# A minibinder on the surface of a Porticoccus hydrolase

The binder covers a largely hydrophobic surface on a hydrolase from Porticoccus sp., formed by several strands and the helices and loops beside them. Everything said here about structures and binding outcomes comes from computation rather than measurement.

Target sequence: MIYYLFDLDDTLIMHPKGKQLNYDMIQSDDKLNHLLSKCNGECYIYTNGTGGHALECIERMNIKDNFTKVYSRDTIPFMKPDFRSFKSVTNDIYRGGNDMFFFFDDQLINLKIAASVGWVTFWIHPDYKKAINYSFVTMAFPNIYECLSYLENKY

Starting binder sequence: DAFAELYRLAMAMAVFDPEHREQYEEIAELARRGNLKALERFKELLEDAESSGFDPDVIDQALSRLAIYAERIRQ

The two are predicted to dock like this:
């Protein structure tokens, strides 16, 4: 089993630098909804933001039905990049065997700690080609659409 | 440690290149056991995928990671 854990802000939803989020401007993202549906496993949100913020975003984006659970500031005792946050999320999800965690985040410090607990790490960032400088990054992509499109193109 | 990184890379490739899933899973099992043959087989498989027209950006990333892990294992 593969557990797909996605950061929300600047990973699934991109925010213009220096501008406040306007929820009314968030549009349905049918492409992302389709790509998430192709993940062969369970999908989760793992954010330092609030549960209310996460719910508002994923409802307006029309991607909510892909997620088994949302891990947010108000629902877990520790936040990224505290290693105890990754351990608590691991313990809540892990069902044994050779099950694996795939983690997608734009912040390198979060990926560093995720790798230290054995998670497979995906850097989602415009500077993704710099990933060669960071041994704790398994793979990197400029955006989530390019990353997840490989799951669609397998046939 | 470097074998653990190699294992995770192989399992990622098994998901992103499922046409070769079994071969990546065999490589991952070799890496789990600390078997150096994982390095050679992984390199050969990635080079074959590159020749077959699989996305060169993904393959180049995997080859670069493999080279890093191979150097750490030799130390």
């Amino acid at each position: 089993m593969i557990y797909y854990l996605f950061d929300l802000d600047d990973t699934l939803i991109m925010h213009p630098k220096g501008k406040q989020l306007n929820y009314d401007m968030i549009q349905s993202d049918d492409k992302l909804n389709h790509l998430l549906s192709k993940c062969n496993g369970e999908c989760y949100i793992y954010t330092n933001g609030t549960g209310g913020h996460a719910l508002e975003c994923i409802e307006r984006m029309n991607i909510k039905d892909n997620f088994t659970k949302v891990y947010s500031r108000d629902t877990i005792p520790f936040m990224k990049p505290d290693f105890r946050s990754f351990k608590s999320v691991t313990n809540d999800i892990y069902r044994g065997g050779n099950d694996m965690f795939f983690f997608f985040d734009d912040q390198l410090i979060n990926l560093k700690i995720a790798a230290s607990v054995g998670w497979v790490t995906f850097w989602i960032h415009p500077d993704y080609k710099k990933a060669i400088n960071y041994s704790f990054v398994t793979m990197a992509f400029p955006n989530i659409y390019e990353c997840l499109s490989y799951l669609e193109n397998k046939y | 440690d470097a074998f653990a990184e190699l294992y995770r890379l192989a399992m990622a490739m098994a998901v992103f290149d499922p046409e070769h899933r079994e071969q990546y899973e065999e490589i991952a099992e070799l890496a789990r056991r600390g078997n150096l043959k994982a390095l050679e087989r992984f390199k050969e498989l990635l080079e074959d995928a590159e020749s077959s027209g699989f996305d060169p950006d993904v393959i180049d990333q995997a080859l670069s990671r493999l080279a890093i892990y191979a150097e750490r294992i030799r130390q």

The binder meets this surface mainly through helix 1, helix 4 and the loop leading into helix 4. Each design adds substitutions to the current lead, initially the starting binder, and is compared with it.

## The target's Tyr150 and the stretch from Ala131 to Met139

What happens with p.Asp55Ser + p.Ser64Lys?

The design is predicted to bind better and becomes the current lead. In the binder's loop, Asp55 lies against the target's Tyr150 and hydrogen-bonds to it; Ser55 keeps the contact without the bond. On helix 4, Lys64 only grazes the target's Ile132, as serine did. Shedding a charge beside an aromatic ring may help, but the contacts show no clear gain, and neither substitution can be credited alone.

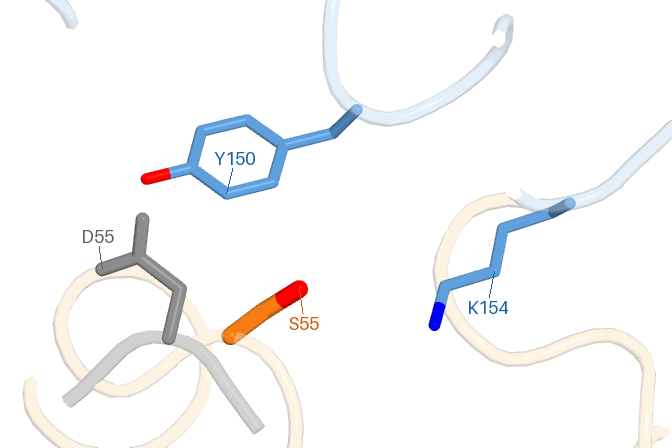
Close-up of p.Asp55Ser, with the old side chain in gray, the new one in orange and the target's Tyr150 and Lys154 in blue. In every panel, a dashed line is a polar contact in that particular model; the description keeps to bonds found in a majority of the models.

How does p.Arg65Phe affect the interaction?

The modelled interaction gets much weaker. Arg65, on helix 4, hydrogen-bonds to the target's backbone at Ala131, Tyr134 and Val137. Phenylalanine rests against the target's Ala131 and Ile132 but cannot make those bonds. Arginine's guanidinium group can donate to several backbone carbonyls at once, and hydrophobic contact appears to be a poor replacement.

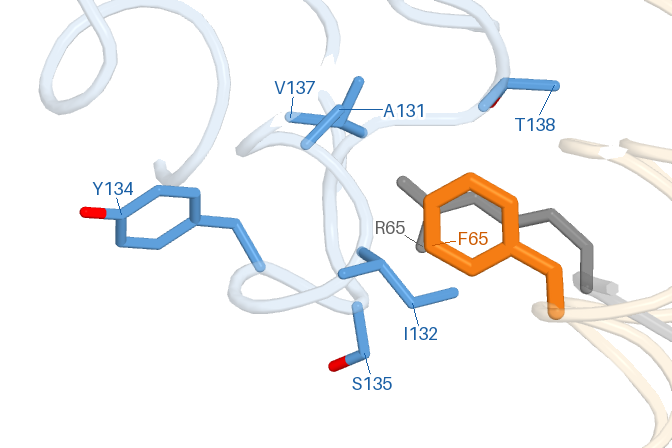
Close-up of p.Arg65Phe with the target's Ala131, Ile132, Tyr134 and Val137 among the residues drawn.

What follows from p.Ala12Met + p.Arg65Val?

This design is expected to be a far weaker binder, and it cannot be placed reliably on the target. Valine has no side-chain donors to replace Arg65's bonds. Methionine adds bulk on helix 1, where Ala12 sits just within reach of the target's Phe122 and Met139. Losing the arginine could be enough to explain the result, leaving methionine's effect unknown.

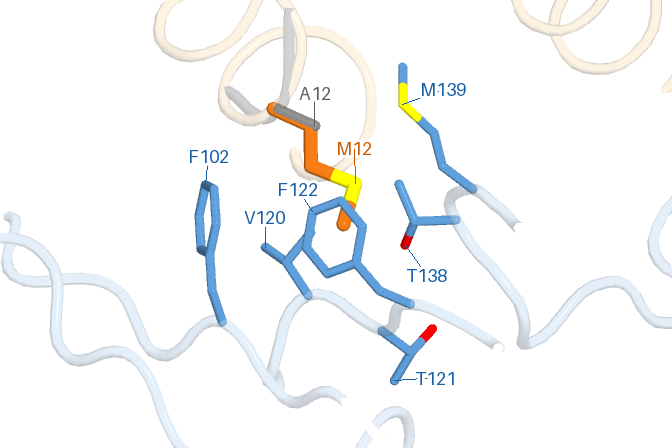
Close-up of p.Ala12Met, with the variant laid onto the earlier design's pose near the target's Phe102, Val120, Phe122 and Met139.

## The start of binder helix 1, helix 4 and the adjoining loop

What does p.Ala4Gln do?

It is expected to make a stronger binder, and Gln4 is carried forward in the current lead. Neither alanine nor glutamine at this early position in helix 1 keeps a consistent contact with the target. Elsewhere, the binder's Ala12 gains contact with target Phe122, Phe16 reaches target Cys147, and Asp57 hydrogen-bonds to target Tyr128, while Pro18 leaves target Tyr155. The benefit seems indirect, perhaps a small change in how the binder sits.

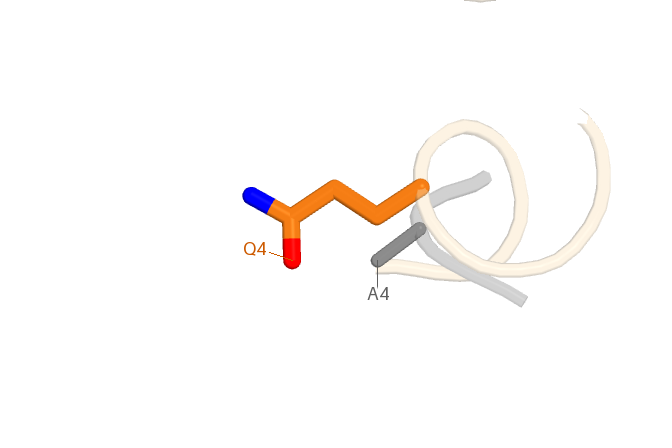
Close-up of p.Ala4Gln, with no target residue near enough to be drawn.

How does the binder fare with p.Arg65Tyr?

It is predicted to bind much worse, with no dependable bound arrangement. Tyrosine offers a hydroxyl, but one donor on a rigid ring is unlikely to reproduce arginine's bonds to the target's Ala131, Tyr134 and Val137. Together with phenylalanine and valine, this suggests that the site needs arginine's reach and spread of donors.

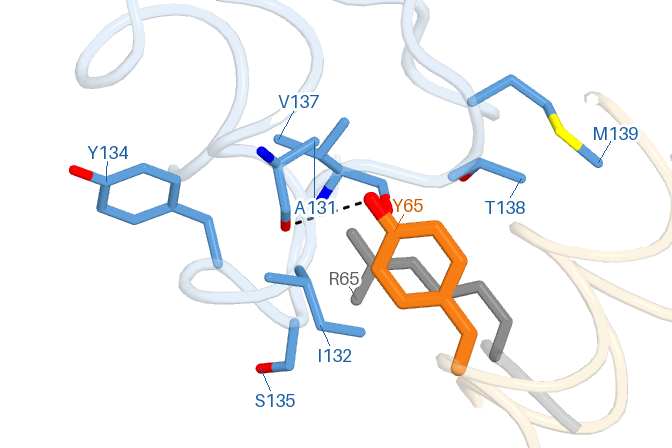
Close-up of p.Arg65Tyr beside the target's Ala131, Tyr134, Val137 and their neighbors.

What is the effect of p.Phe54Gly + p.Lys64Thr?

The modelled interaction gets weaker. Glycine gives up the contact between the binder's Phe54 and the target's Asn153. Thr64 sits more closely against target Ile132 than lysine did, but the binder's Arg65 loses touch with that residue. Glycine may loosen the loop, and threonine is less suited to a helix than lysine, so either could contribute.

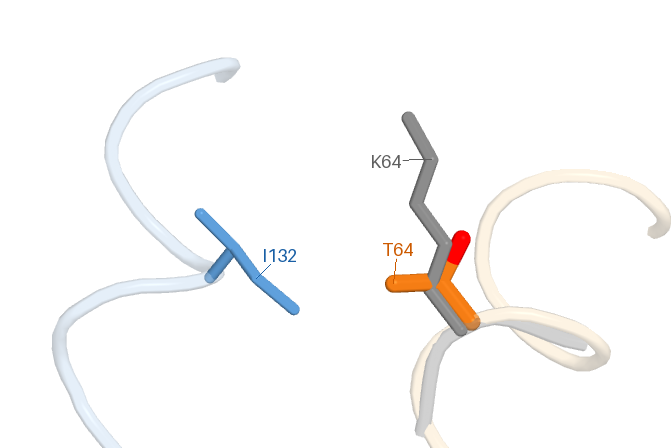
Close-up of p.Lys64Thr with the target's Ile132.

## The hydrophobic patch around the target's Phe122 and Met139

Where does p.Phe16Trp + p.Phe54Tyr leave the design?

It is predicted to bind about as well, so the current lead stays. Phe16, on helix 1, lies in a broad target patch of Phe102, Phe104, Phe122, Met139, Phe141, Cys147, Tyr150 and Leu151. Tryptophan keeps these contacts and adds a hydrogen bond to the backbone of Cys147. Tyr54 loses target Asn153, and the binder's Ala12 and Asp57 lose target Phe122 and Tyr128, respectively. The patch evidently has room for a larger ring, though gains and losses may cancel.

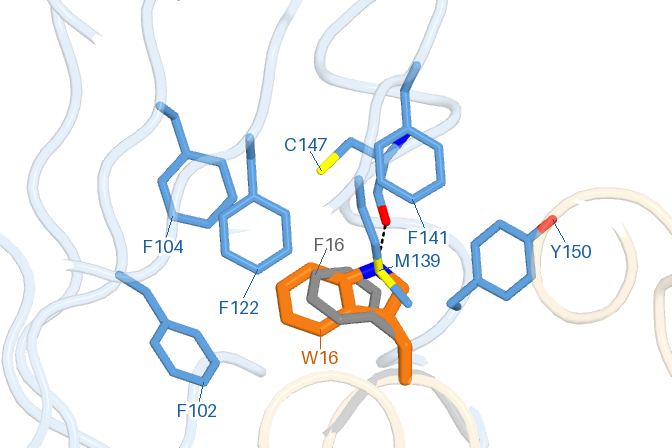
Close-up of p.Phe16Trp among target residues including Phe102, Phe122, Cys147 and Tyr150.

What about p.Phe16Leu + p.Phe54Val?

The modelled interaction is essentially unchanged, and the pair is not kept. Leu16 covers less of the patch, retaining the target's Phe122, Met139, Phe141 and Tyr150, while Val54 makes no lasting contact. The binder's Val15 takes up contact with target Tyr150 as Ser55 loses it. Position 16 apparently need not be aromatic, and the contact with target Asn153 looks dispensable.

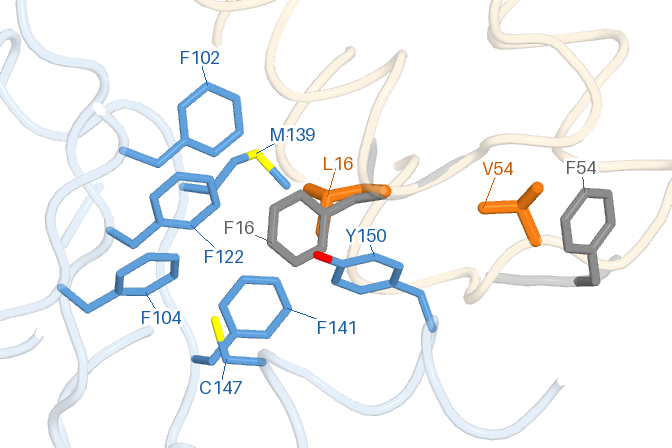
Close-up of p.Phe16Leu + p.Phe54Val with target residues including Phe122, Met139, Phe141 and Tyr150.

What comes of p.Ala12Lys + p.Ser55Tyr?

The result is expected to be a weaker binder, and it sits differently on the target. Ala12 lay against the target's Phe122 and Met139, whereas Lys12 lies by Ala131 and Ile132 and bonds to the backbone of Tyr134 and Val137, the site Arg65 uses in the current lead. Tyr55 leaves target Tyr150 and only brushes target Lys129. Lysine's charge may be incompatible with the hydrophobic patch, though the bulky tyrosine could also drive the move.

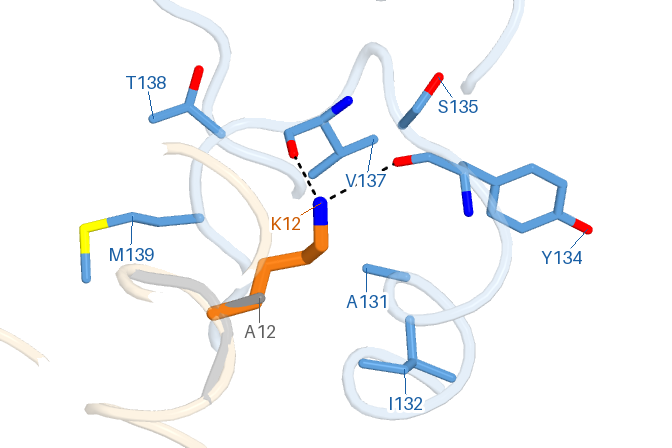
Close-up of p.Ala12Lys, with the old binder laid onto the new pose near the target's Ala131, Ile132, Tyr134 and Val137.

## The target's strands at Val120 and Ala140

How does p.Leu9Arg turn out?

The design is predicted to bind far worse, and its position on the target becomes uncertain. Leu9, on helix 1, makes only marginal contact with the target's Thr138 and Met139, so lost contacts hardly explain so large a drop. Arginine may bring a charge into a partly buried space or disturb the binder's own fold.

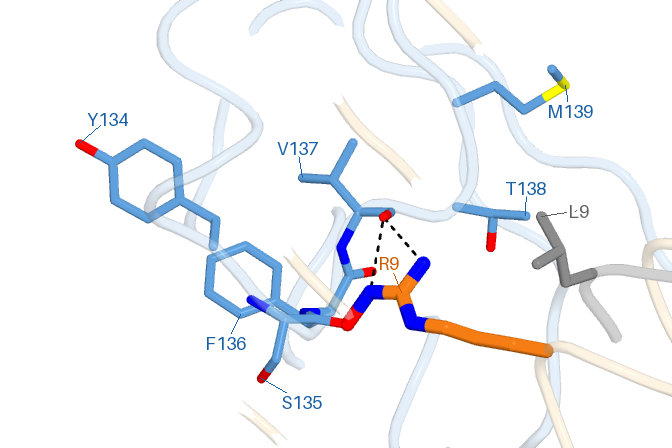
Close-up of p.Leu9Arg near the target's Phe136, Val137, Thr138 and Met139.

What results from p.Arg8Phe + p.Gln61Phe?

The modelled interaction gets much weaker, and no trustworthy complex emerges. In the current lead, Arg8 on helix 1 leans on the target's Val120, and Gln61 on helix 4 hydrogen-bonds to the backbone of the target's Ala140. Phenylalanine is more rigid than either and cannot supply that bond. The two effects cannot be separated here.

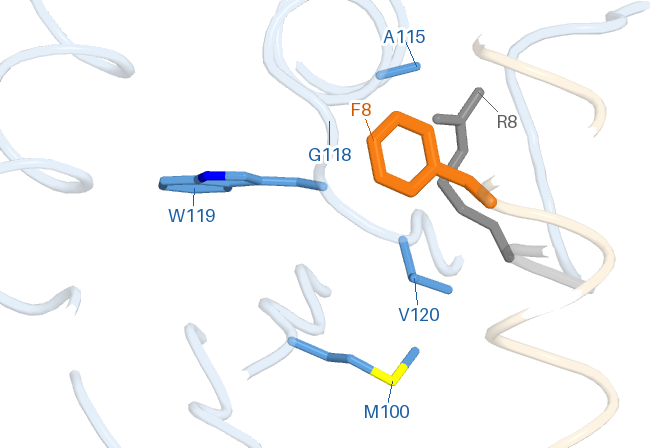
Close-up of p.Arg8Phe with target residues including Gly118, Trp119 and Val120.

What does p.Gln61Glu mean for binding?

A far weaker binder is expected, again without a reliable placement. Glutamate has nearly the shape of glutamine but carries a negative charge and lacks the amide's hydrogen-bond donor. The target's backbone at Ala140 therefore seems to need a neutral partner able to donate, which neither glutamate nor phenylalanine provides.

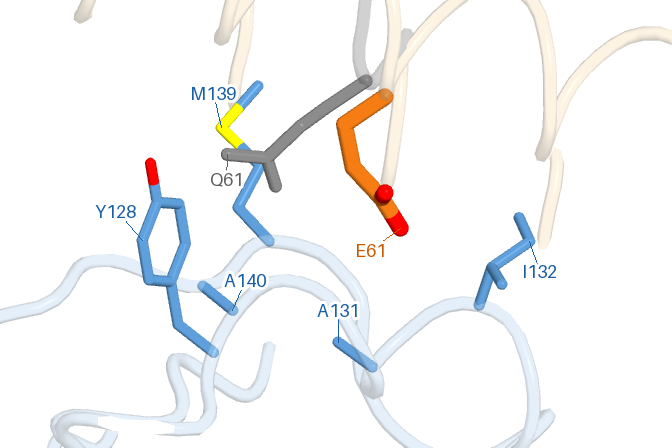
Close-up of p.Gln61Glu, with the variant laid onto the earlier design's pose near the target's Tyr128, Met139 and Ala140.

How does the interface respond to p.Ala12Tyr + p.Glu19Trp?

Binding is predicted to be much worse. Tyr12 touches the target's Phe122 and Met139, as alanine did, but the binder's Phe16 loses both, along with target Phe141. In the loop after helix 1, Trp19 bonds to the backbone of target Lys154 and lies against target Tyr155, where glutamate had no stable contact. Tyrosine may be crowding Phe16 out of the patch, although tryptophan's part is unresolved.

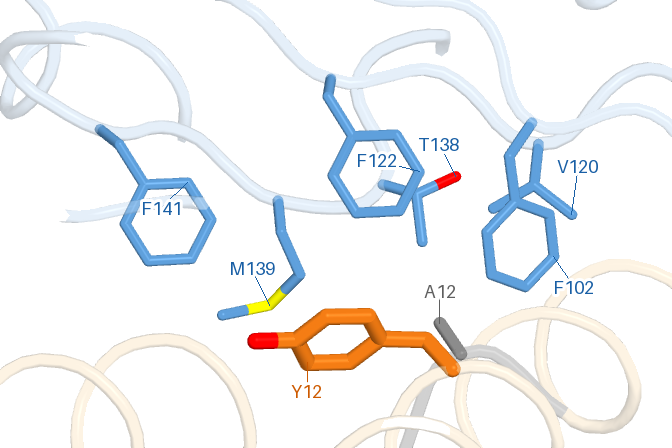
Close-up of p.Ala12Tyr with target residues including Phe122, Met139 and Phe141.

## The edge at the target's Met100

What is the outcome of p.Met11Tyr + p.Lys64Met?

The design is expected to be a weaker binder. Tyr11, on helix 1, keeps methionine's contact with the target's Met100, and Met64 settles closer to target Ile132. The binder's Glu5 gains a bond to target Ser135, but the contacts with target Phe122, Cys147 and Tyr128 that arrived with Gln4 disappear. The local contacts do not explain the decline; a shift in seating might.

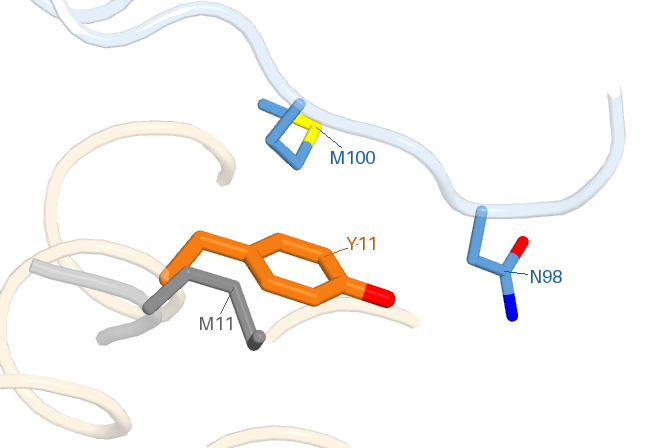
Close-up of p.Met11Tyr with the target's Asn98 and Met100.

What changes with p.Tyr7Trp?

The modelled interaction gets weaker. Tyr7, on helix 1, rests against the target's Met100, whereas tryptophan only skims the target's Gly118. The same wider gains and losses appear as in the previous design. The larger ring probably fits this edge less well and nudges the helix.

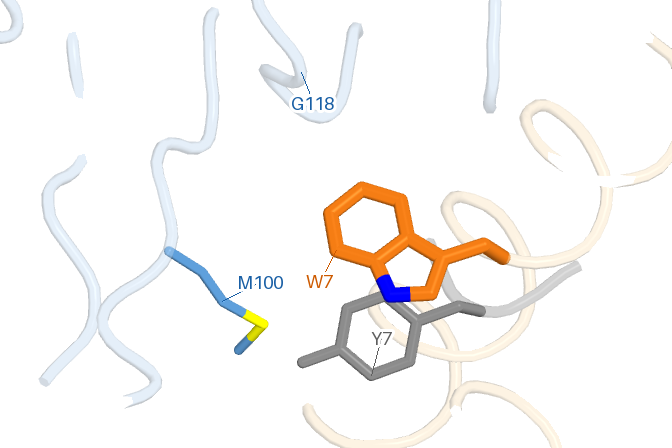
Close-up of p.Tyr7Trp with the target's Met100 and Gly118.

## The target's Ser135 loop and Leu151

How does p.Glu5Arg + p.Phe16Met perform?

It is predicted to bind better and becomes the current lead. On helix 1, Glu5 scarcely reached the target's Ser135; Arg5 hydrogen-bonds to its side chain and backbone and lies against it and target Phe136. Flexible Met16 covers less than phenylalanine, keeping target Met139, Tyr150 and Leu151. The binder's Phe54 and Ser55 engage target Tyr150 more fully, while Tyr7 leaves target Met100. Arginine's reach plausibly helps, but neither substitution is tested alone.

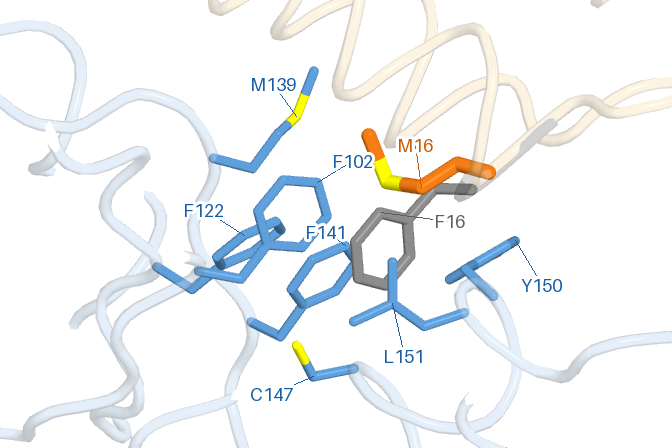
Close-up of p.Phe16Met with target residues including Met139, Tyr150 and Leu151.

What difference does p.Val15Ala + p.Arg72Glu make?

The design is expected to be about as strong a binder, and the current lead stays. On helix 1, Ala15 keeps the target's Phe102 but loses Leu151. On helix 4, Glu72 drops arginine's bond to target Ser135, and the binder's Arg5 loses its bonds there too. New contacts from Tyr7 to target Met100 and from Met16 to target Phe141 may compensate. The Ser135 bonds thus appear optional.

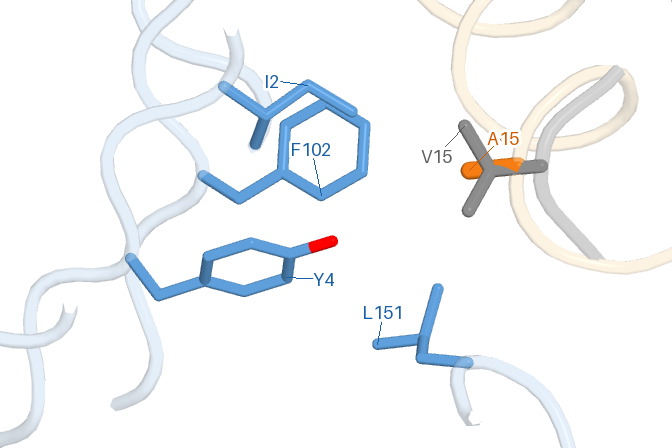
Close-up of p.Val15Ala with the target's Ile2, Tyr4, Phe102 and Leu151.

## What this target wants from a binder

The best design carries p.Ala4Gln + p.Glu5Arg + p.Phe16Met + p.Asp55Ser + p.Ser64Lys. It is predicted to bind far better than the starting binder, and its interface is modelled with confidence.

Final binder sequence: DAFQRLYRLAMAMAVMDPEHREQYEEIAELARRGNLKALERFKELLEDAESSGFSPDVIDQALKRLAIYAERIRQ

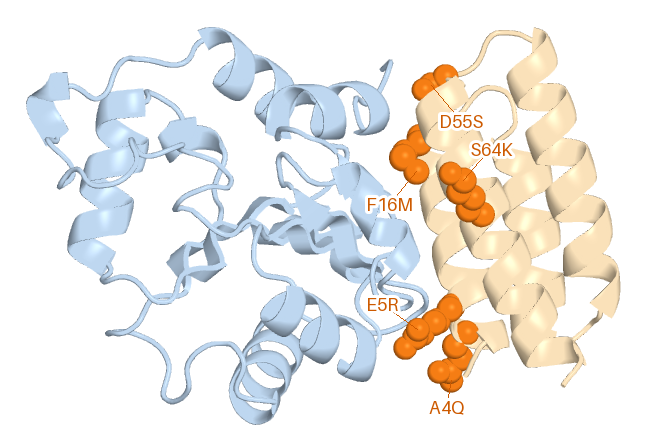
The whole final complex, with the target in pale blue, the binder in pale orange and the side chains that differ from the start as orange spheres.

Most clearly, the predictions favor keeping the binder's polar anchors to the target's backbone: Arg65 for Ala131, Tyr134 and Val137, and the neutral amide of Gln61 for Ala140. Between the target's Phe102 and Leu151, they favor a hydrophobic side chain at binder position 16, where methionine, leucine, phenylalanine and tryptophan are all accommodated. The binder's Met11, Val15, Val58 and Ile68 supply further hydrophobic contact, though the last two are never varied.

At the margins, the favored design has a small, neutral Ser55 by target Tyr150, Lys64 by target Ile132 and Arg5 by target Ser135, each introduced with a partner substitution. Gln4 seems to help indirectly.

The predictions argue against replacing Arg65 with aromatic or aliphatic residues, and against glutamate at binder position 61, arginine at 9 and tryptophan at 7. They also favor leaving Ala12 small, with less certainty, because every larger residue there comes paired with another substitution.